# Pairing a minibinder with a strand edge on a VRR-NUC protein

An exposed strand edge poses a mixed chemical problem. Its backbone offers hydrogen bonds, but the side chains around it interleave hydrophobic groups with charges, and a binder must cover the former without stranding the latter. Here that surface belongs to a bacterial VRR-NUC domain-containing protein, and the binder has 78 residues. All structures and outcomes below are computed predictions, not measurements.

Target sequence: MARIPKHMNGGHDQVVKKLAGQLKQDGWQVKADLPNRKQPDPIGKKGRIPDIQATKLGRNKLIEVETPSTVNSHREQASTFRRSAAQKKNASFDLVLADDD

Starting design: QEVSVNFIYRSASGRAIVFVVRLRRSRGRASAVRRFIVPRDGSYDEAFRAYASSRRVSRRAVEILFDLFREFAEEELR

Modelled complex:
Amino acid sequence: MARIPKHMNGGHDQVVKKLAGQLKQDGWQVKADLPNRKQPDPIGKKGRIPDIQATKLGRNKLIEVETPSTVNSHREQASTFRRSAAQKKNASFDLVLADDD
Amino acid sequence: QEVSVNFIYRSASGRAIVFVVRLRRSRGRASAVRRFIVPRDGSYDEAFRAYASSRRVSRRAVEILFDLFREFAEEELR
């Protein structure tokens, strides 16, 4: 099933950009799935790209941003990122639901 | 072994409400920064909904977040 292109949801990309900026300001090394940004590493056998992958002093953070219109089609991706973070000691997974209403 | 999952609601105005859930693998218990306890019997619904409502999280968002939370908790609880 085809993914809804992320750039067709302007609220999503604005939230990703804001969160990535906040992490950089807090001293994290940040990769973000945005134009003109260093891309996150693919995760899992299907090569899913998280919205944000950040590292700081051995800590790892994955962030996935969803909206009410995208969250159901992306549930498998979110579960993949959660499991990936769970396999590492100093890793966490944040799921952000950006309400467009 | 513990898993930390943050569910974050962000309103259109940018207001953010964080739901912190820590799940122990194979036990299903959570220690919440905010008071979310995931009991072994899975009766976490009322506390989640009450907190979300008290923070004016939209009804649509509450249903979505709870559904995701339930799915993740069930995966951890076996």

The binder's first strand pairs with the target's backbone from F93 to D99, while its second helix lies against the target helix bearing R75 and R82. Each variant is made from the working design, the best so far, and compared with it.

## E to D at position 76

Binder E76, on the second helix, forms a salt bridge with target R82. The variant ranks worse and is dropped. Its placement is uncertain, but aspartate keeps the charge, so shorter reach may be the problem in this setting.

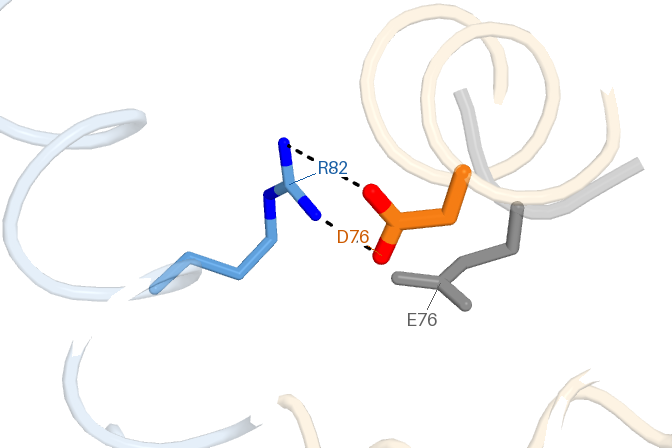
E to D at position 76 near target R82, with the old side chain gray, the new one orange and target residues blue. Here and below, any dashes link polar atoms that lie close in one sampled model; the text counts only contacts that most of the models share.

## L to D at position 68

Binder L68, midway along the second helix, rests against target V71, R75 and L95. This mutation ranks far worse, with no reliable docking. Burying a carboxylate among hydrophobic groups probably costs more than the nearby arginine can repay.

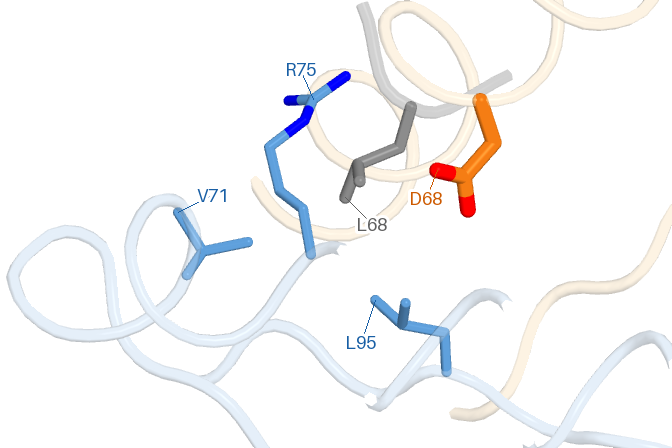
L to D at position 68, overlaid on the earlier pose beside target V71, R75 and L95.

## V to T at position 3, N to D at 6, I to T at 8, L to V at 68

On the binder's first strand, V3 touches target A86, N6 hydrogen-bonds to D94, and I8 lies on D94 and V96. Binder L68 covers target V71, R75 and L95. Together the mutations rank far worse and leave the complex ill defined. Placing an acid beside target D94 and trimming hydrophobic side chains are both plausible causes.

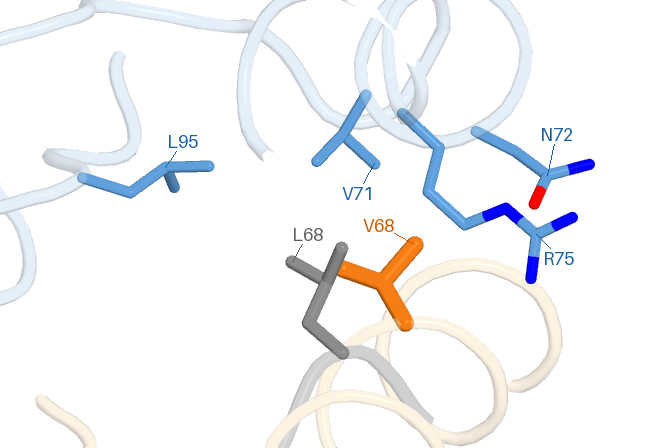
L to V at position 68, with target V71, N72, R75 and L95.

## F to K at position 7

Binder F7, in the pairing strand, only grazes target L95. The lysine variant ranks far worse and finds no dependable position. So light a contact hardly explains this; the ring may also support the binder's own core.

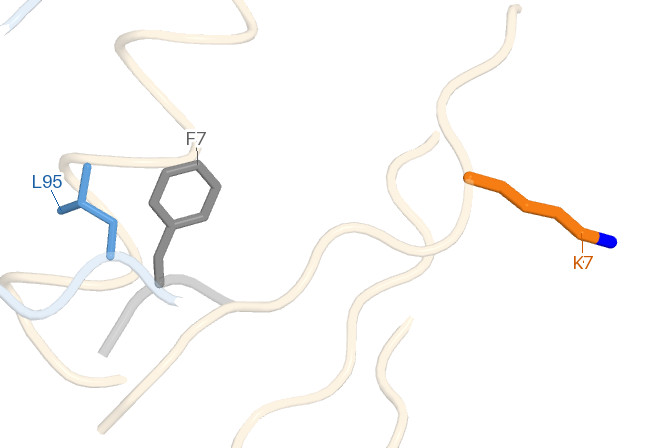
F to K at position 7, superimposed on the earlier pose near target L95.

## R to I at position 10, F to W at 72, E to D at 76

Binder R10 pairs with the target strand and touches V15, but sits near the like charge of target K18. Binder F72 contacts target A78, S79, R82 and F93, and binder E76 bridges to R82. The combination ranks better and becomes the working design.

Binder I10 keeps the backbone bonds and packs against target V96. Binder W72 reaches target L95 and hydrogen-bonds to S79, while binder D76 holds the salt bridge. Binder E75 stops packing against target R82. Less repulsion and a larger ring may both help, though neither is isolated. Aspartate, unfavorable alone, is accommodated in this company.

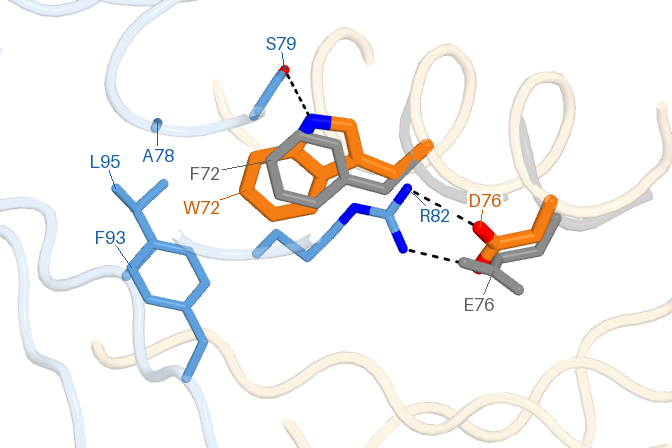
F to W at position 72 and E to D at 76, with target A78, S79, R82, F93 and L95.

## I to M at position 64, L to I at 68, E to Q at 71

Along the second helix, binder I64 covers target P68, V71 and L97, while binder L68 leans on target R75 and binder E71 forms a salt bridge with it. These conservative mutations rank far worse, without a trustworthy pose. The lost charge or the reshaped hydrophobic face could be responsible.

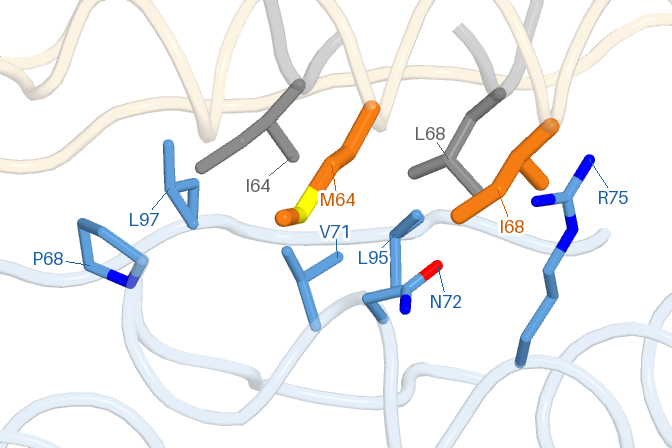
I to M at position 64 and L to I at 68, with target P68, V71, R75, L95 and L97.

## F to I at position 7, Y to N at 9, D to Y at 76

Binder F7 now packs against target L95, binder Y9 packs and hydrogen-bonds with target D99, and binder D76 pairs with target R82. The result ranks far worse, and its docking is unresolved. The strand loses aromatic bulk as the helix loses a charge partner, so the cause cannot be pinned down.

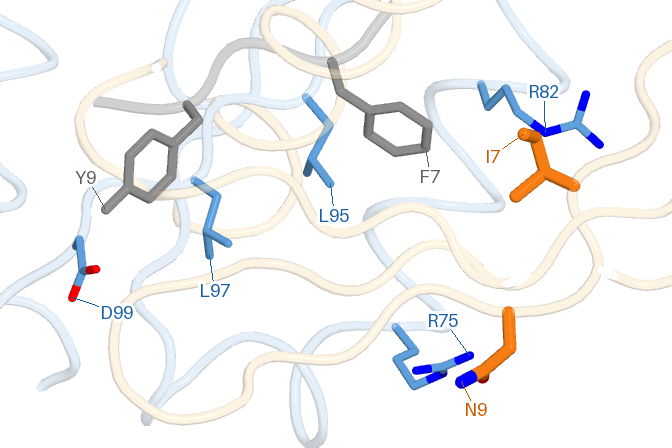
Y to N at position 9 and F to I at 7, laid onto the earlier pose near target L95, L97 and D99.

## A to P at position 12

Binder A12, in the loop after the first strand, brushes target D99 and D101. Proline ranks better and is carried forward. It packs against both aspartates, and binder V18 gains contact with target I4. The ring probably stiffens the turn while adding surface.

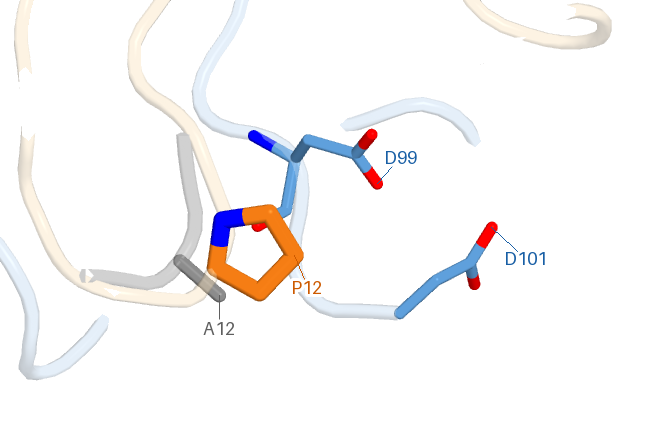
A to P at position 12, with target D99 and D101.

## D to E at position 76

This mutation restores the starting residue where binder D76 bridges to target R82. It ranks far worse, with no settled arrangement. Glutamate was preferred at the start, so the favored length appears to depend on context, perhaps on the neighboring binder W72.

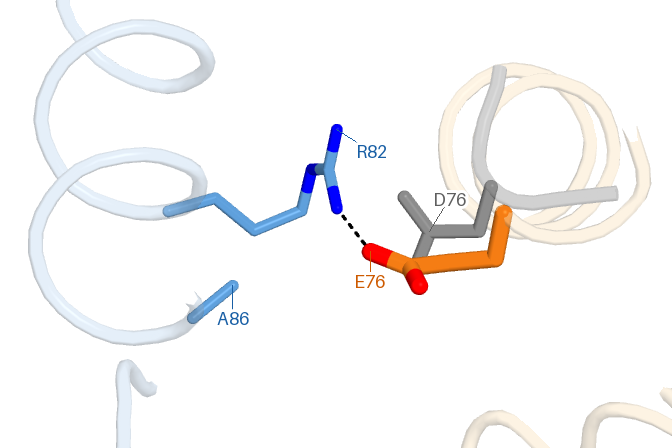
D to E at position 76, with target R82 and A86.

## R to E at position 60, D to E at 67, L to Y at 68

Binder R60 touches target P68 and forms a salt bridge with D101. Binder D67 and L68 engage target R75, by charge and packing respectively. The variant ranks far worse and cannot be placed reliably. Reversing a charge near the target's acidic tail may repel it, and tyrosine may crowd the helices.

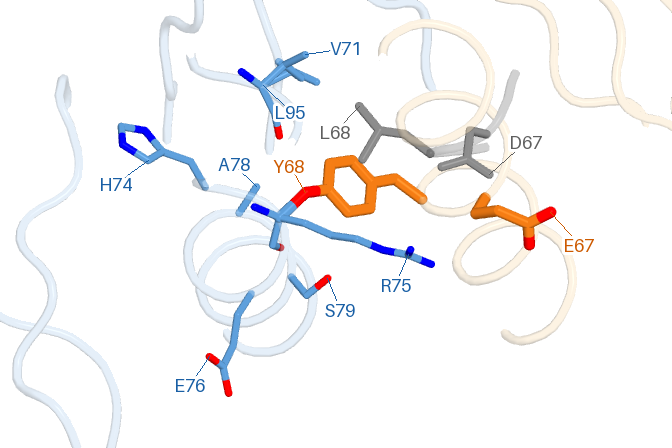
L to Y at position 68 and D to E at 67, with target V71, H74, R75, A78 and L95.

## I to W at position 10

Binder I10 nestles among target M8, V15, V96 and A98 while its backbone pairs with L97 and D99. With tryptophan the design ranks far worse, and no clear pose emerges. The indole is probably too large for this space.

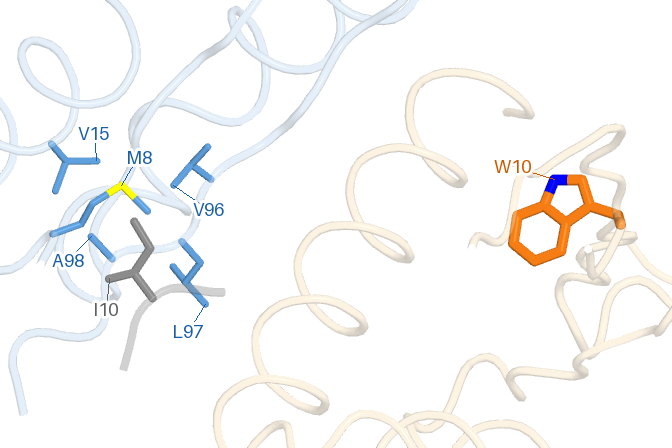
I to W at position 10, overlaid on the earlier pose among target M8, V15, V96 and A98.

## I to L at position 10, S to N at 13, I to Q at 64, D to N at 76

Binder I10 occupies that same niche, and binder loop residue S13 skims target N9. Binder I64 covers target P68, V71 and L97, and binder D76 bridges to target R82. This set ranks far worse, its geometry uncertain. A polar group on the hydrophobic patch and a neutralized acid are likely liabilities, so leucine cannot be judged separately.

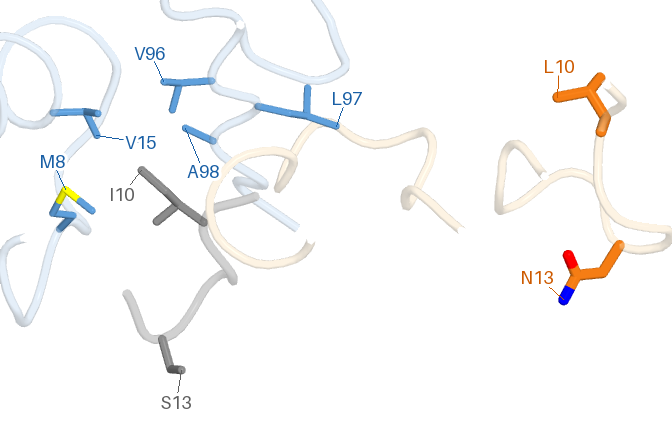
I to L at position 10 and S to N at 13, superimposed on the earlier pose near target M8, V15, V96 and A98.

## R to L at position 55

Binder R55, on the first helix, has no lasting contact with the target. The leucine variant ranks better and takes over as the working design. Leucine makes no steady contact either, while binder S58 loses a hydrogen bond to target D99 and binder W72 loses touch with target L95. The contacts do not explain the gain.

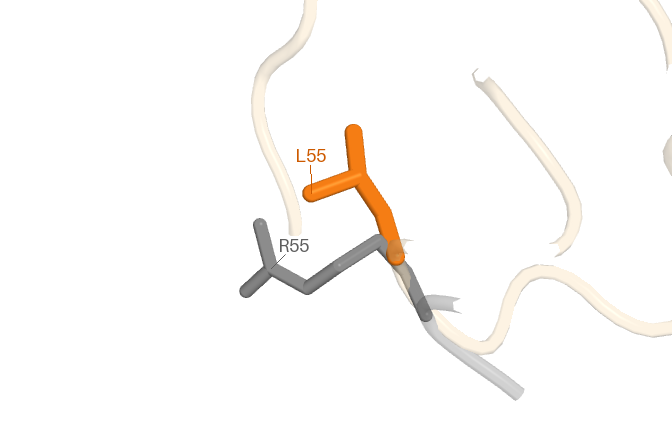
R to L at position 55, with no target residue close enough to draw.

## I to E at position 8, E to P at 71, W to F at 72

Binder I8 pairs with the target strand and lies on V96, and binder E71 bridges to target R75. Binder W72 sits among target A78, S79, R82 and F93. The mutations rank far worse, yielding no convincing complex. Proline may break the helix, glutamate would sit near target D94, and phenylalanine cannot hydrogen-bond to target S79.

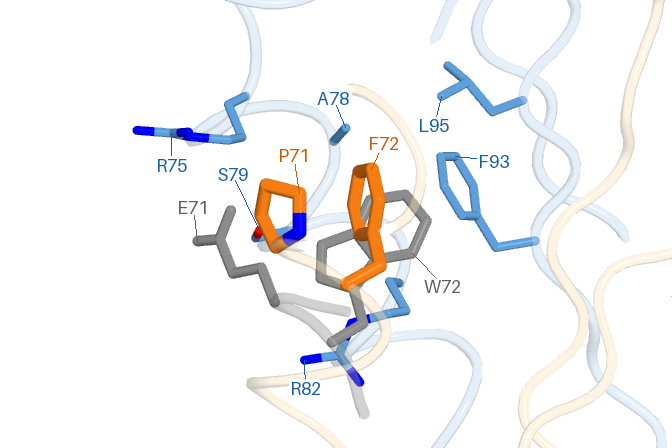
W to F at position 72 and E to P at 71, with target R75, A78, S79, R82 and F93.

## V to T at position 5

Binder V5, in the first strand, lightly touches target R82 and F93. Despite its similar shape, threonine ranks far worse. It keeps those faint contacts, and packing even increases elsewhere, at target D94 and L95. The interface offers no explanation; a hydroxyl may be poorly suited to the binder's interior.

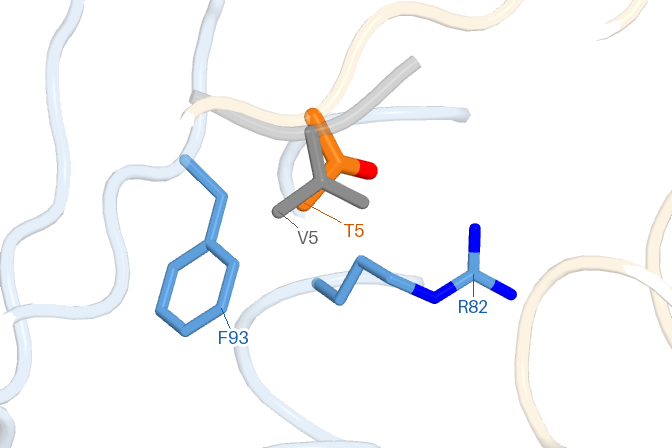
V to T at position 5, with target R82 and F93.

## A to F at position 16

Binder A16, on the second strand, makes a backbone hydrogen bond with target K6. The variant ranks worse. The ring packs against target K18 and L19, and binder W72 regains target L95, but the backbone bond disappears, as do contacts with target I4 and M8. The new packing may not make up for those losses.

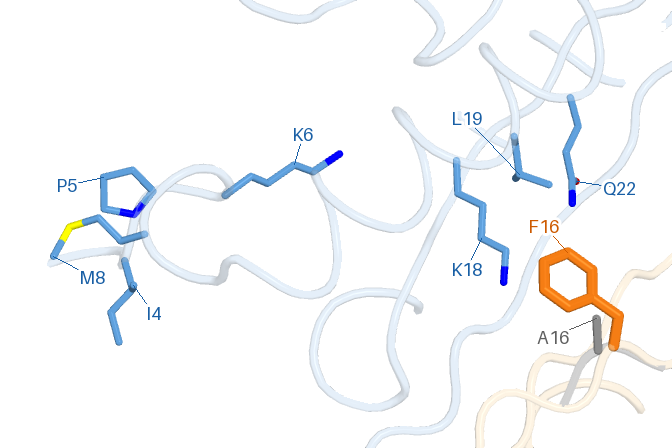
A to F at position 16, with target I4, K6, M8, K18 and L19.

## F to L at position 7, R to K at 15, R to E at 60, L to I at 68

Binder F7 contacts target L95, and binder R15 grazes target K6 and H7. Binder R60 touches target P68, while binder L68 meets target V71 and R75. This variant ranks far worse, and the pose shifts.

Binder L7 and E60 retain those contacts, binder K15 has no steady partner, and binder I68 trades target V71 for L95. Binder Y9 and I10 lose packing on target D99, M8 and V15, suggesting that this end of the strand loosens, though no single mutation can be blamed.

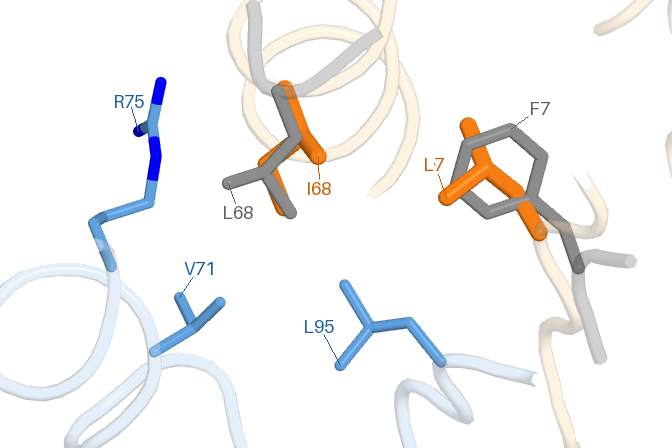
L to I at position 68 and F to L at 7, with target V71, R75 and L95.

## V to I at position 3, A to Q at 16, R to G at 56, L to F at 65

Binder V3 barely reaches target R82, and binder A16 bonds to the backbone of target K6. Binder loop residue R56 has no stable partner, and binder L65 rests on target L97. The set ranks better and is kept.

Binder F65 spans target L95 and L97, and binder L68 and W72 also close onto target L95. Binder Q16 hydrogen-bonds to target Q22, while binder I3 and G56 add no contacts. As with phenylalanine at 16, contacts with target I4, K6 and M8 disappear. The new hydrogen bond or fuller hydrophobic packing may compensate, but the credit cannot be divided.

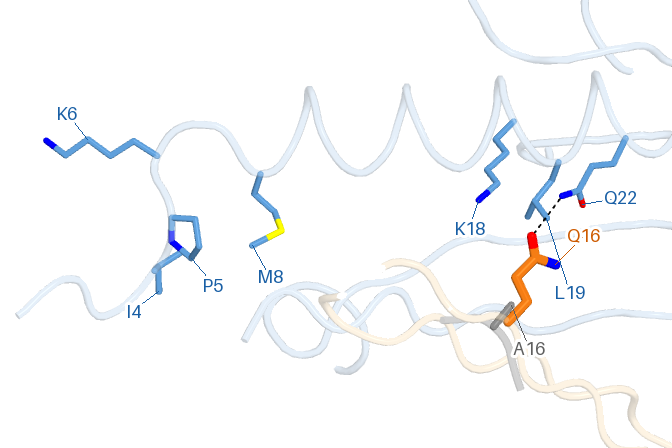
A to Q at position 16, with target I4, K6, M8, K18, L19 and Q22.

## The resulting design

The best design overall is this last variant: QEISVNFIYISPSGRQIVFVVRLRRSRGRASAVRRFIVPRDGSYDEAFRAYASSLGVSRRAVEIFFDLFREWAEEDLR

It carries I3, I10, P12, Q16, L55, G56, F65, W72 and D76. It ranks far better than the start, and its predicted interface is confident.

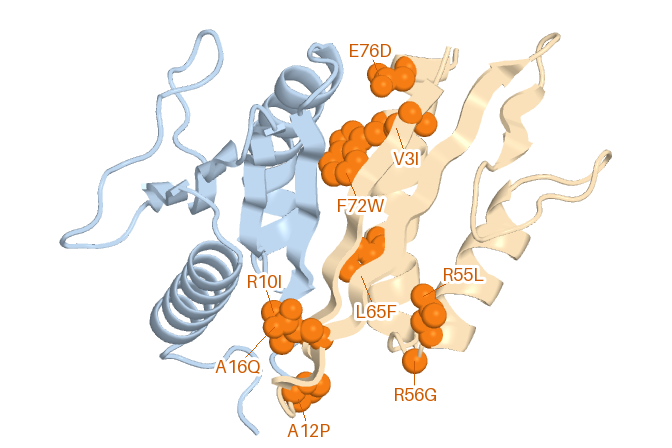
The whole final complex, with the target pale blue, the binder pale orange and side chains that differ from the start as orange spheres.

## What this target wants

The predictions favor backbone pairing through binder positions 6, 8 and 10, with a compact hydrophobic side chain at 10 and proline in the following turn. Binder F7, I64, F65, L68 and W72 supply hydrophobic cover for the patch formed by target V71, F93, L95 and L97.

Around that patch, the favored design matches charges: binder D67 and E71 face target R75, binder E75 and D76 face target R82, and binder R60 faces target D99 and D101. Binder N6, Y9, Q16 and W72 add side-chain hydrogen bonds. Many of these preferences rest on grouped mutations and remain tentative.

The single mutations argue against lysine at binder position 7, aspartate at 68, threonine at 5, and large aromatic rings at 10 or 16. At 76, the predictions favor an acid whose length suits the surrounding design.